Engineer: How does a small helical binder grip a patch made of loops, where exposed aromatic rings and small hydrophobic side chains lie among histidines and positively charged arginines? That is the problem posed by this site on a bacterial CaiB/BaiF family protein.

The target sequence is: MTRAEFEAELRKLIQAFETGTGNERCVACVSCERCVDCTFCRNSKALQRCHYCVDTQRSSDSTHCRGCRDLIACSHCVASERCTQSSYLVRSVDCTGCTYCFGCVGLVRKDFHILNQPYDRGTYFKLTAKLMRELGLSAGTGAEPAAAAPSRSAAAQR

The starting minibinder, 76 residues long, is: SILAMLRSVAAEFDKFSDEIVREGIDFFKEMEAESAGSPEGEILRRFIAILNDALASGGDRAAQKKPMEEFIRELQ

Structure prediction before any mutation:
């Protein structure tokens, strides 16, 4: 190995180190930084064990979340923050063990709530579909889940 | 980058169940829709086609991986 070859290889290593994103064990992730054990995530930062997350940060053990931050063990959440063990939250904050909550704050083990008020399932989806469009949250979201599970409602109806 | 992302998919492809491949296709379709009309969108469209062909062919992952690797080499 010549001096020139040695210097060139060392320069490559230095440059790769200086431009590193801090990602570890990630597959199919793009535009992510400081993510660990994540798959299929994009435009996200400081995720751990997350999958199919977009524009999400400082979250762990979460899947199919978009525009979220500070989540733990959540799935299918949109524009929510500081939520734990929850799913299908939209624009919600500080919720724990909740499912199908829209614009909710500080709820524990509730479902089908809008602005902290309870609704039946049919009314919930009708009202939230309208809210999703009015708030601009429905564009570019995934399709509705198979008939057995109403779990991918990011494109909710009025 | 998109190229680095595609390389990671190809490298781990033999570990993916068909369900993971289908969810990956949905992930790439969403990205492709946001990149419609761009070179990135065309790259994603072509990669999605390769994944769909893999699911339809039913062969082993090693054989299905070859078209992915060839496509990635074409990109640089």
């Amino acid at each position: 190995m010549t001096r020139a070859e040695f210097e060139a290889e060392l320069r490559k290593l230095i440059q790769a180190f200086e431009t590193g994103t801090g990602n570890e064990r990630c597959v199919a992730c793009v535009s992510c930084e400081r993510c660990v054990d994540c798959t299929f995530c994009r435009n996200s930062k400081a995720l751990q064990r997350c999958h199919y997350c977009v524009d999400t940060q400082r979250s762990s053990d979460s899947t199919h979340c978009r525009g979220c931050r500070d989540l733990i063990a959540c799935s299918h959440c949109v524009a929510s923050e500081r939520c734990t063990q929850s799913s299908y939250l939209v624009r919600s904050v500080d919720c724990t063990g909740c499912t199908y909550c829209f614009g909710c704050v500080g709820l524990v083990r509730k479902d089908f709530h809008i602005l902290n008020q309870p609704y039946d399932r049919g009314t919930y989806f009708k009202l939230t579909a309208k809210l999703m469009r009015e708030l601009g949250l429905s564009a570019g979201t995934g399709a509705e889940p198979a008939a057995a599970a109403p779990s991918r409602s990011a494109a909710a109806q009025r | 980058s998109i190229l680095a992302m595609l390389r990671s998919v190809a490298a781990e492809f033999d570990k993916f169940s068909d369900e993971i491949v289908r969810e990956g296709i949905d992930f790439f379709k969403e990205m492709e829709a946001e990149s419609a009309g761009s070179p990135e969108g065309e790259i994603l469209r072509r990669f999605i086609a390769i994944l769909n062909d893999a699911l339809a062919s039913g062969g082993d992952r090693a054989a299905q991986k070859k078209p992915m690797e060839e496509f990635i080499r074409e990109l640089q």

Analyst: The structures and effects described here all come from a structure prediction model, with no binding measurements behind them. At the start, the binder's first helix lies along target residues Val27 to Val30. Its second helix meets the target's Phe40 and Tyr52 and offers acidic side chains to Arg42 and Arg66.

Engineer: The first trial mutates binder Phe27 to Met. The ring sits on the second helix, against the target's Phe40, Cys41, Arg42 and Tyr52. What happens?

Analyst: The design ranks lower. Met keeps Phe40 and Arg42 but loses Cys41 and Tyr52, and the hydrogen bond from binder Glu23 moves from target Tyr52 to His64. A thin, flexible chain probably cannot span this surface as a flat ring does.

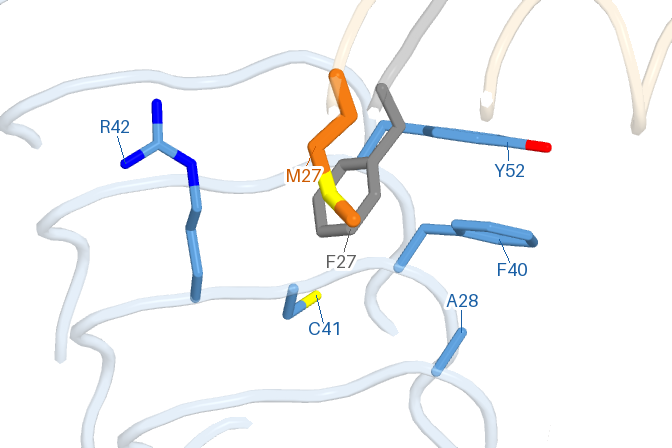
Binder Phe27 to Met, with the old side chain gray, the new one orange, and target residues including Phe40, Arg42 and Tyr52 blue. In every panel, a dashed line is a polar contact in that particular model; the text follows the consensus of the predictions, so the two can differ.

Engineer: Back on the starting design, what about Glu12 to Arg with Met31 to Gln? Glu12 rests on target Val27, and Met31 on Val30 and Arg42.

Analyst: That is a predicted loss. Arg12 still lies against Val27, but Gln31 only grazes Val30. Binder Val9 also leaves target Ala28, and Glu23 loses its hydrogen bond to Tyr52. Reduced hydrophobic contact may contribute, though neither mutation can be singled out.

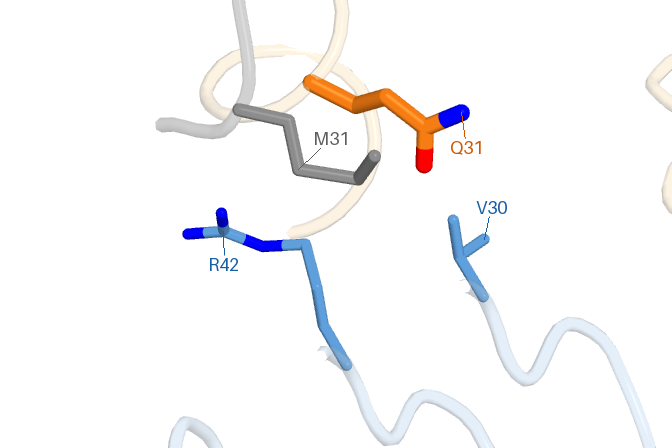
Binder Met31 to Gln, beside target Val30 and Arg42.

Engineer: Suppose Phe27 to Gln comes with Met31 to Asp. Between them, the old side chains cover the target's Val30, Phe40, Cys41, Arg42 and Tyr52.

Analyst: The pair ranks far worse, and the model cannot place the binder reliably. Making both hydrophobic residues polar plausibly removes much of what seats the second helix.

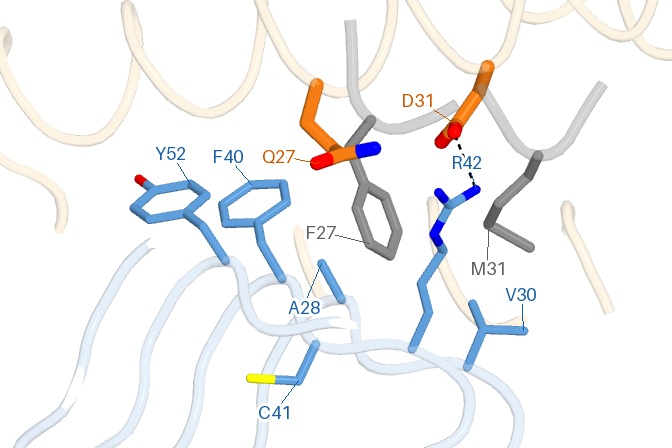
Binder Phe27 to Gln and Met31 to Asp, near target Val30, Phe40, Arg42 and Tyr52.

Engineer: Binder Glu30, on the second helix, forms salt bridges with target Arg42 and Arg66. How does Glu30 to Asp fare?

Analyst: The ranking is about the same, so the starting design stays. The shorter acid hardly reaches either arginine, and Glu23 loses its hydrogen bond to Tyr52. Those salt bridges may be worth little in this pose, as is common where water competes for the charges.

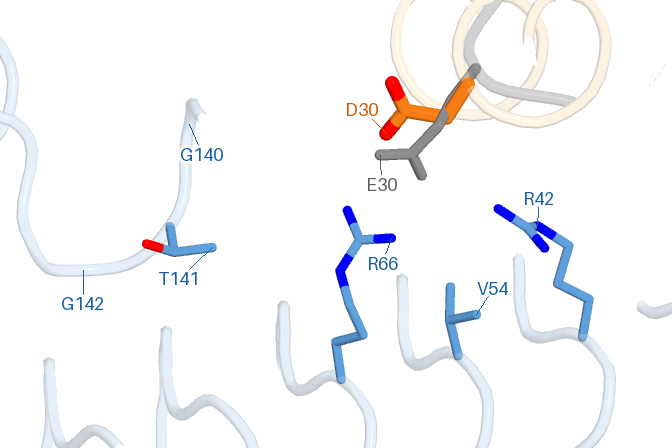
Binder Glu30 to Asp, with target Arg42 and Arg66.

Engineer: And Glu30 to Asn, which takes the charge away from those same arginines?

Analyst: Again there is little change, and it is not kept. Asn30 makes no lasting contact with the target, while Glu23 trades Tyr52 for His64 as its hydrogen-bond partner. This supports the inference that the starting pose depends little on an acid here.

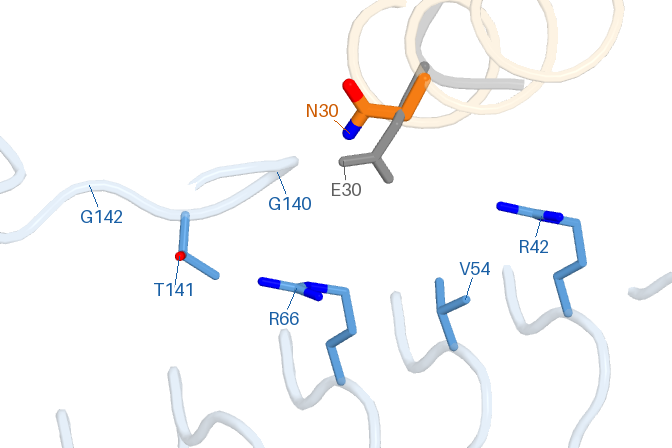
Binder Glu30 to Asn, with target Arg42 and Arg66.

Engineer: Next is Ser8 to Gln with Ile20 to Leu. Ser8, on the first helix, touches target Val27 and hydrogen-bonds to the backbone of Ala28. Ile20, on the second, just brushes Phe40 and Tyr52.

Analyst: This ranks higher and becomes the best design so far. Gln8 keeps the backbone bond, and Leu20 settles against the target's Thr39, Phe40 and His51. The whole pose shifts: binder Val9 moves from Ala28 to Phe40, Asp26 meets Tyr52, and Phe27 reaches Ala28, while Met5 leaves Val30 and Glu23 loses its bond to Tyr52. Closer packing around Phe40 may explain the gain, but the credit belongs to the pair.

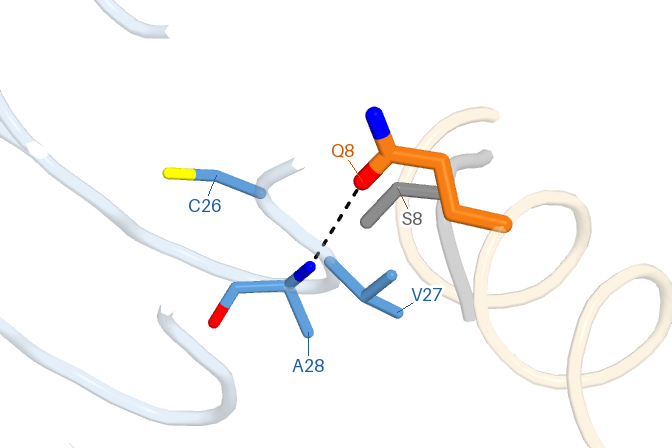
Binder Ser8 to Gln, beside target Cys26, Val27 and Ala28.

Engineer: With those carried forward, what about Arg22 to His plus Phe27 to Ile? Arg22 has no stable target contact, and Phe27 now lies against Ala28, Phe40, Arg42 and Tyr52.

Analyst: It is a large predicted loss, with no dependable pose. The missing ring is the likelier cause, since branched Ile offers no broad face, but a contribution from His22 cannot be excluded.

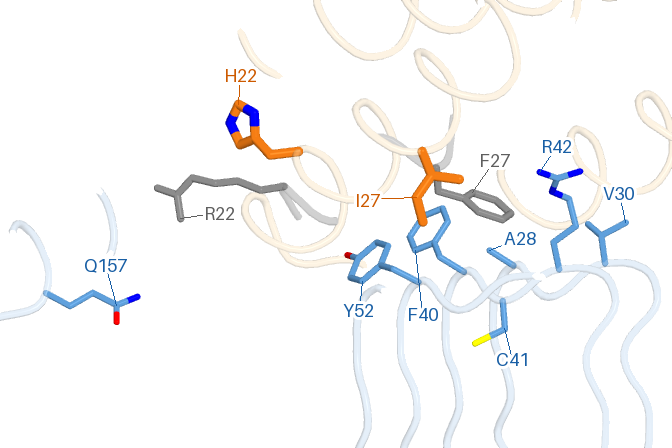
Binder Phe27 to Ile and Arg22 to His, with target residues including Ala28, Phe40, Arg42 and Tyr52.

Engineer: In the shifted pose, binder Met31 only skims target Arg42. What does Met31 to Arg do?

Analyst: It ranks about level and is not adopted. Arg31 brings a positive charge close to Arg42, and binder Phe27 loses contact with that residue. Position 31 may now be peripheral enough for water to soften the repulsion.

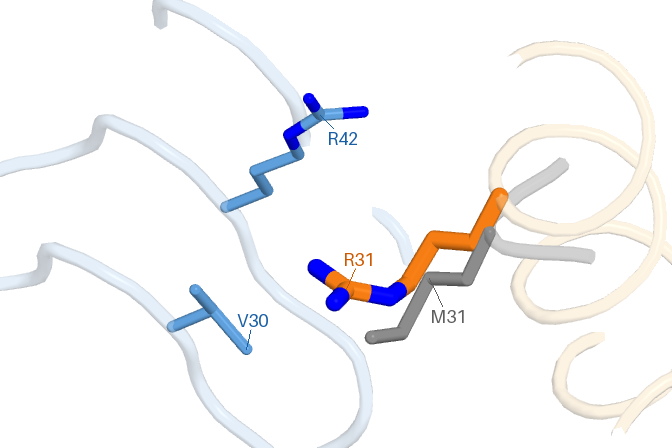
Binder Met31 to Arg, near target Val30 and Arg42.

Engineer: Binder Val9 presses on target Phe40 from the first helix. How about Val9 to Gln?

Analyst: That is predicted to diminish binding sharply, and the binder no longer has a well-defined position. A longer, polar side chain probably fits badly where a compact hydrophobic one meets the ring.

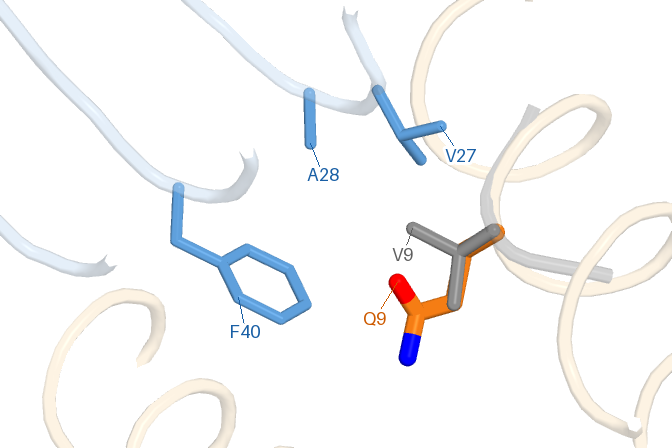
Binder Val9 to Gln, laid onto the earlier design's pose, with target Val27, Ala28 and Phe40.

Engineer: Take Gln8 to Tyr together with Gly24 to Phe. Gln8 bonds to the backbone of target Ala28, and Gly24, on the second helix, makes faint contact with Phe40.

Analyst: The combination ranks far lower and yields no trustworthy pose. Tyr could disrupt the backbone bond, or Phe could crowd the target's Phe40. This trial cannot separate the two.

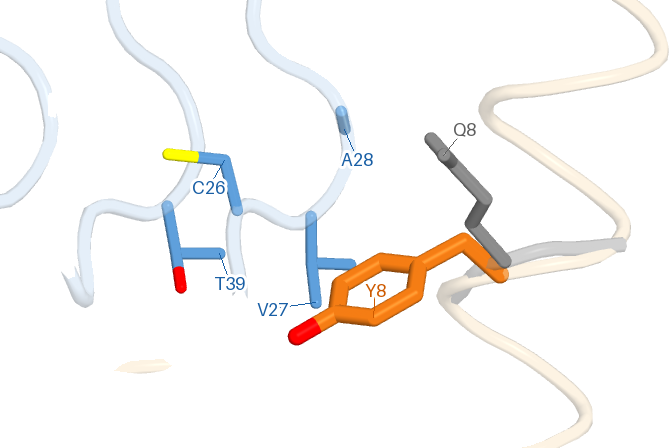
Binder Gln8 to Tyr, laid onto the earlier design's pose, with target Cys26, Val27, Ala28 and Thr39.

Engineer: Glu30 to Asp comes up again, now in the shifted pose, where Glu30 hydrogen-bonds to target Tyr52 and forms a salt bridge with Arg66. What is the result?

Analyst: Here it is a predicted gain, giving a new best design so far. Asp30 keeps both interactions and also nestles against Tyr52, while binder Gln8 picks up target Val27. The shorter acid seems to suit the new spacing. A mutation that is neutral in one pose can matter in another.

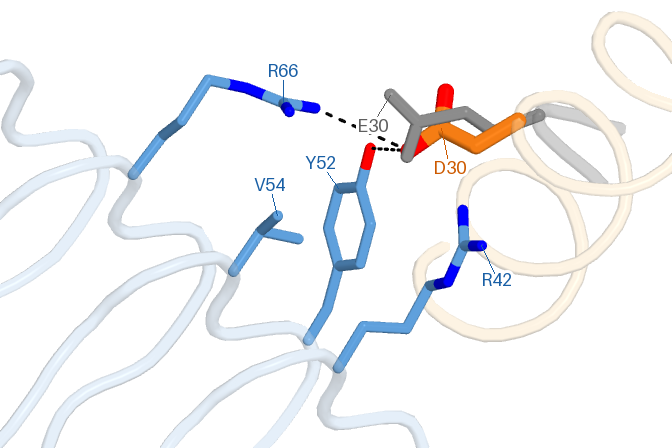
Binder Glu30 to Asp, with target Arg42, Tyr52, Val54 and Arg66.

Engineer: Keeping Asp30, what about Gly24 to Ala alone? The glycine has only that light contact with target Phe40.

Analyst: The design ranks far worse, and no reliable pose emerges. Ala normally stabilizes a helix better than Gly, so lack of room is the likelier explanation. Even a methyl group may stop this helix from approaching Phe40.

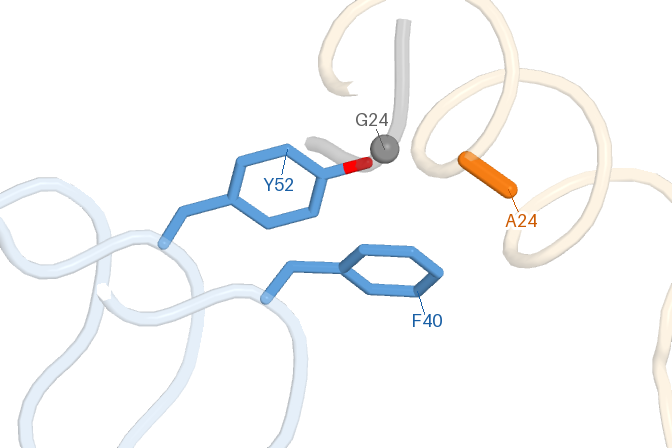
Binder Gly24 to Ala, with target Phe40 and Tyr52.

Engineer: Binder Phe16, in the loop between the first two helices, also lies against target Phe40. What does Phe16 to Tyr give?

Analyst: A large predicted loss, with the binder's placement uncertain. The only addition is a hydroxyl, which might clash or be buried without a hydrogen-bond partner, but there is no firm pose to show which.

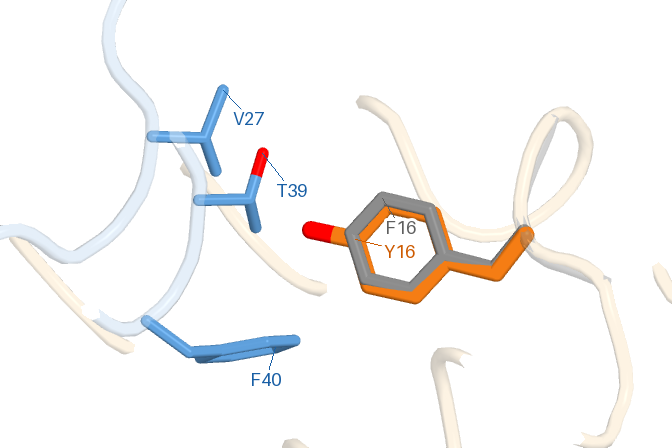
Binder Phe16 to Tyr, laid onto the earlier design's pose, with target Val27, Thr39 and Phe40.

Engineer: Now Leu20 to Ile and Asp30 to Glu, which restores both original residues. Leu20 touches target Thr39, Phe40 and His51, while Asp30 engages Tyr52 and Arg66.

Analyst: It ranks lower. Ile20 loses Thr39, and Glu30 keeps its hydrogen bond and salt bridge but no longer sits snugly against Tyr52. That agrees with the earlier preference for Asp in this pose, and leaves the separate effect of position 20 unknown.

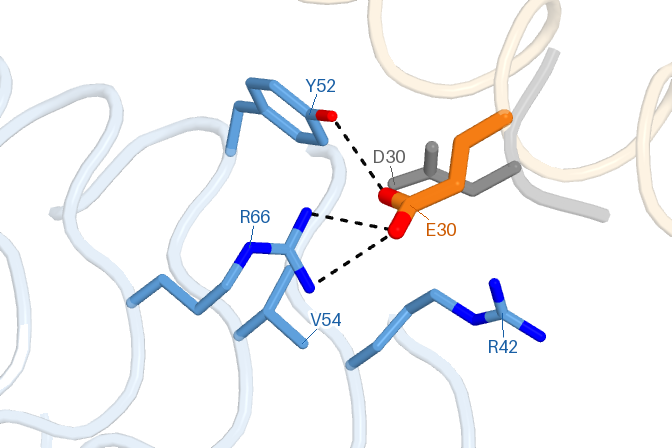
Binder Asp30 to Glu, with target Arg42, Tyr52, Val54 and Arg66.

Engineer: How does Gln8 to Asp compare? Gln8 rests on target Val27 and bonds to the backbone of Ala28.

Analyst: It is predicted to diminish binding. Asp8 loses the hydrogen bond and scarcely meets Val27. Ser and Gln can both donate a hydrogen bond, whereas charged Asp cannot, so the target's backbone probably needs a donor here.

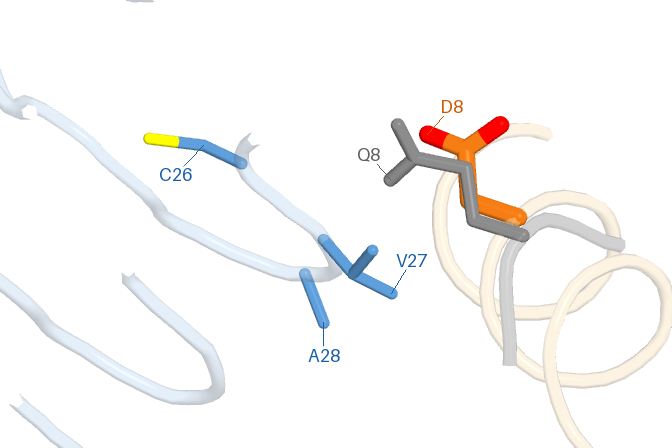
Binder Gln8 to Asp, beside target Cys26, Val27 and Ala28.

Engineer: And Gly24 to Tyr, at the position that grazes target Phe40?

Analyst: That ranks far lower, with no credible pose. Ala, Tyr and the paired Phe mutation all point the same way, suggesting that the space beside Gly24 cannot accommodate a side chain.

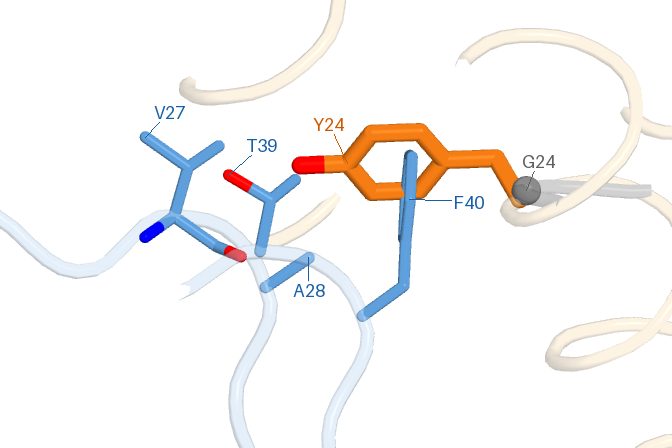
Binder Gly24 to Tyr, laid onto the earlier design's pose, with target Val27, Ala28, Thr39 and Phe40.

Engineer: Binder Glu23, on the second helix, lies against target Tyr52, Thr63 and His64, and hydrogen-bonds to His64. What happens with Glu23 to Met?

Analyst: It is predicted to boost binding, and becomes the best design so far. Met23 gives up the hydrogen bond, retains those neighbors and adds His51. A flexible, nonpolar chain likely fits among these rings without the cost of stripping water from a carboxylate.

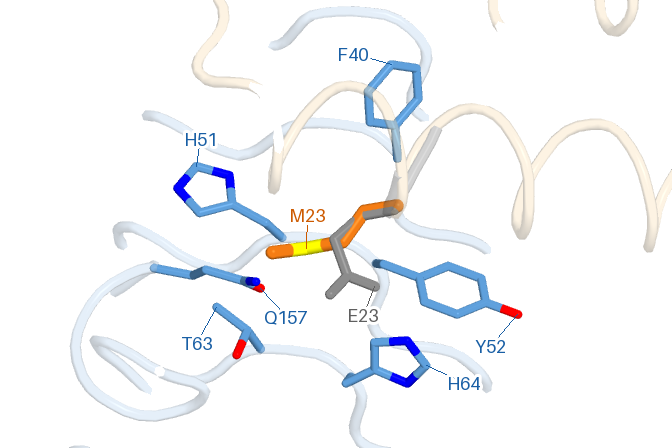
Binder Glu23 to Met, with the old binder laid onto the new pose, near target His51, Tyr52, Thr63 and His64.

Engineer: With Met23 in place, what about Phe27 to Tyr? The ring still contacts target Ala28, Phe40, Arg42 and Tyr52.

Analyst: The ranking is essentially unchanged, so Phe stays. Tyr27 preserves those contacts and adds a hydrogen bond to the backbone of Ala28. That bond may only repay the hydroxyl's lost contact with water, with the ring still doing the main work.

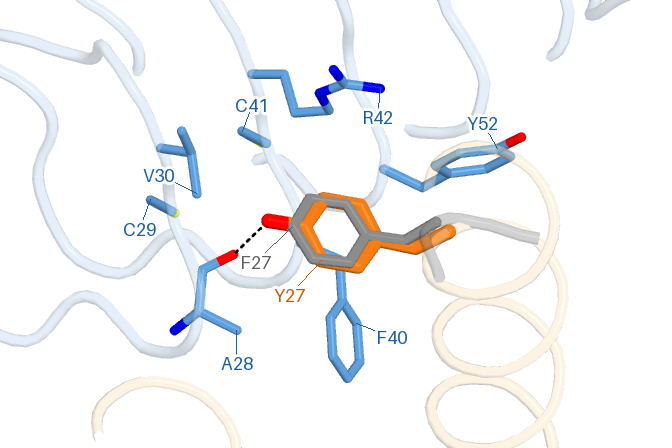
Binder Phe27 to Tyr, with target residues including Ala28, Phe40, Arg42 and Tyr52.

Engineer: What if Asp26 to Arg accompanies Phe27 to Tyr? Asp26 leans on target Tyr52, and Phe27 has the contacts just described.

Analyst: This ranks about the same as the best design so far and is not kept. Arg26 touches Tyr52 and His64, and Tyr27 again bonds to Ala28 while also reaching Cys41. Binder Gln8, however, slips off Val27. Since Tyr alone is also neutral, position 26 appears tolerant of either charge.

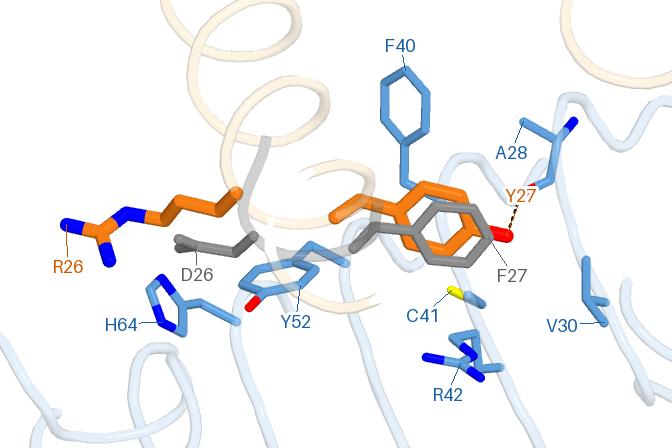
Binder Phe27 to Tyr and Asp26 to Arg, with target residues including Ala28, Phe40, Tyr52 and His64.

Engineer: Which design is best overall?

Analyst: The one carrying Ser8 to Gln, Ile20 to Leu, Glu23 to Met and Glu30 to Asp. It ranks far higher than the start, and its predicted interface is confident.

Its sequence is: SILAMLRQVAAEFDKFSDELVRMGIDFFKDMEAESAGSPEGEILRRFIAILNDALASGGDRAAQKKPMEEFIRELQ

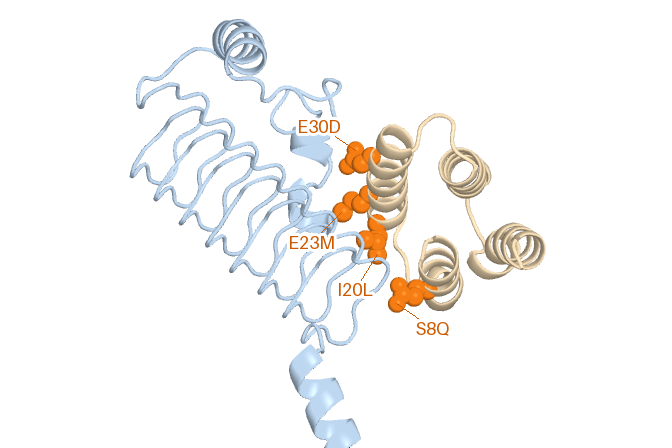
The whole final complex, with the target pale blue, the binder pale orange, and side chains that differ from the start as orange spheres.

Engineer: So what does this target want from a binder?

Analyst: The predictions favor a close hydrophobic fit around target Phe40, supplied by binder Val9, Phe16, Leu20, Phe27 and Phe28, with Gly24 apparently leaving room for the approach. Position 27 does best with an aromatic ring, either Phe or Tyr, and position 23 prefers Met to Glu against the target's His51, Tyr52, Thr63 and His64.

Around that core, they favor a hydrogen-bond donor at binder position 8 for the backbone of target Ala28 and, in the final pose, a short acid at position 30 for Tyr52 and Arg66. Binder Met5, Glu12 and Glu34 also contact the target, though no trial isolates their roles, while positions 26 and 31 look more permissive.

The changes to avoid, by these predictions, are adding a side chain at position 24, putting polar Gln at 9, adding a hydroxyl to Phe16, placing Asp at 8, and removing the ring at 27.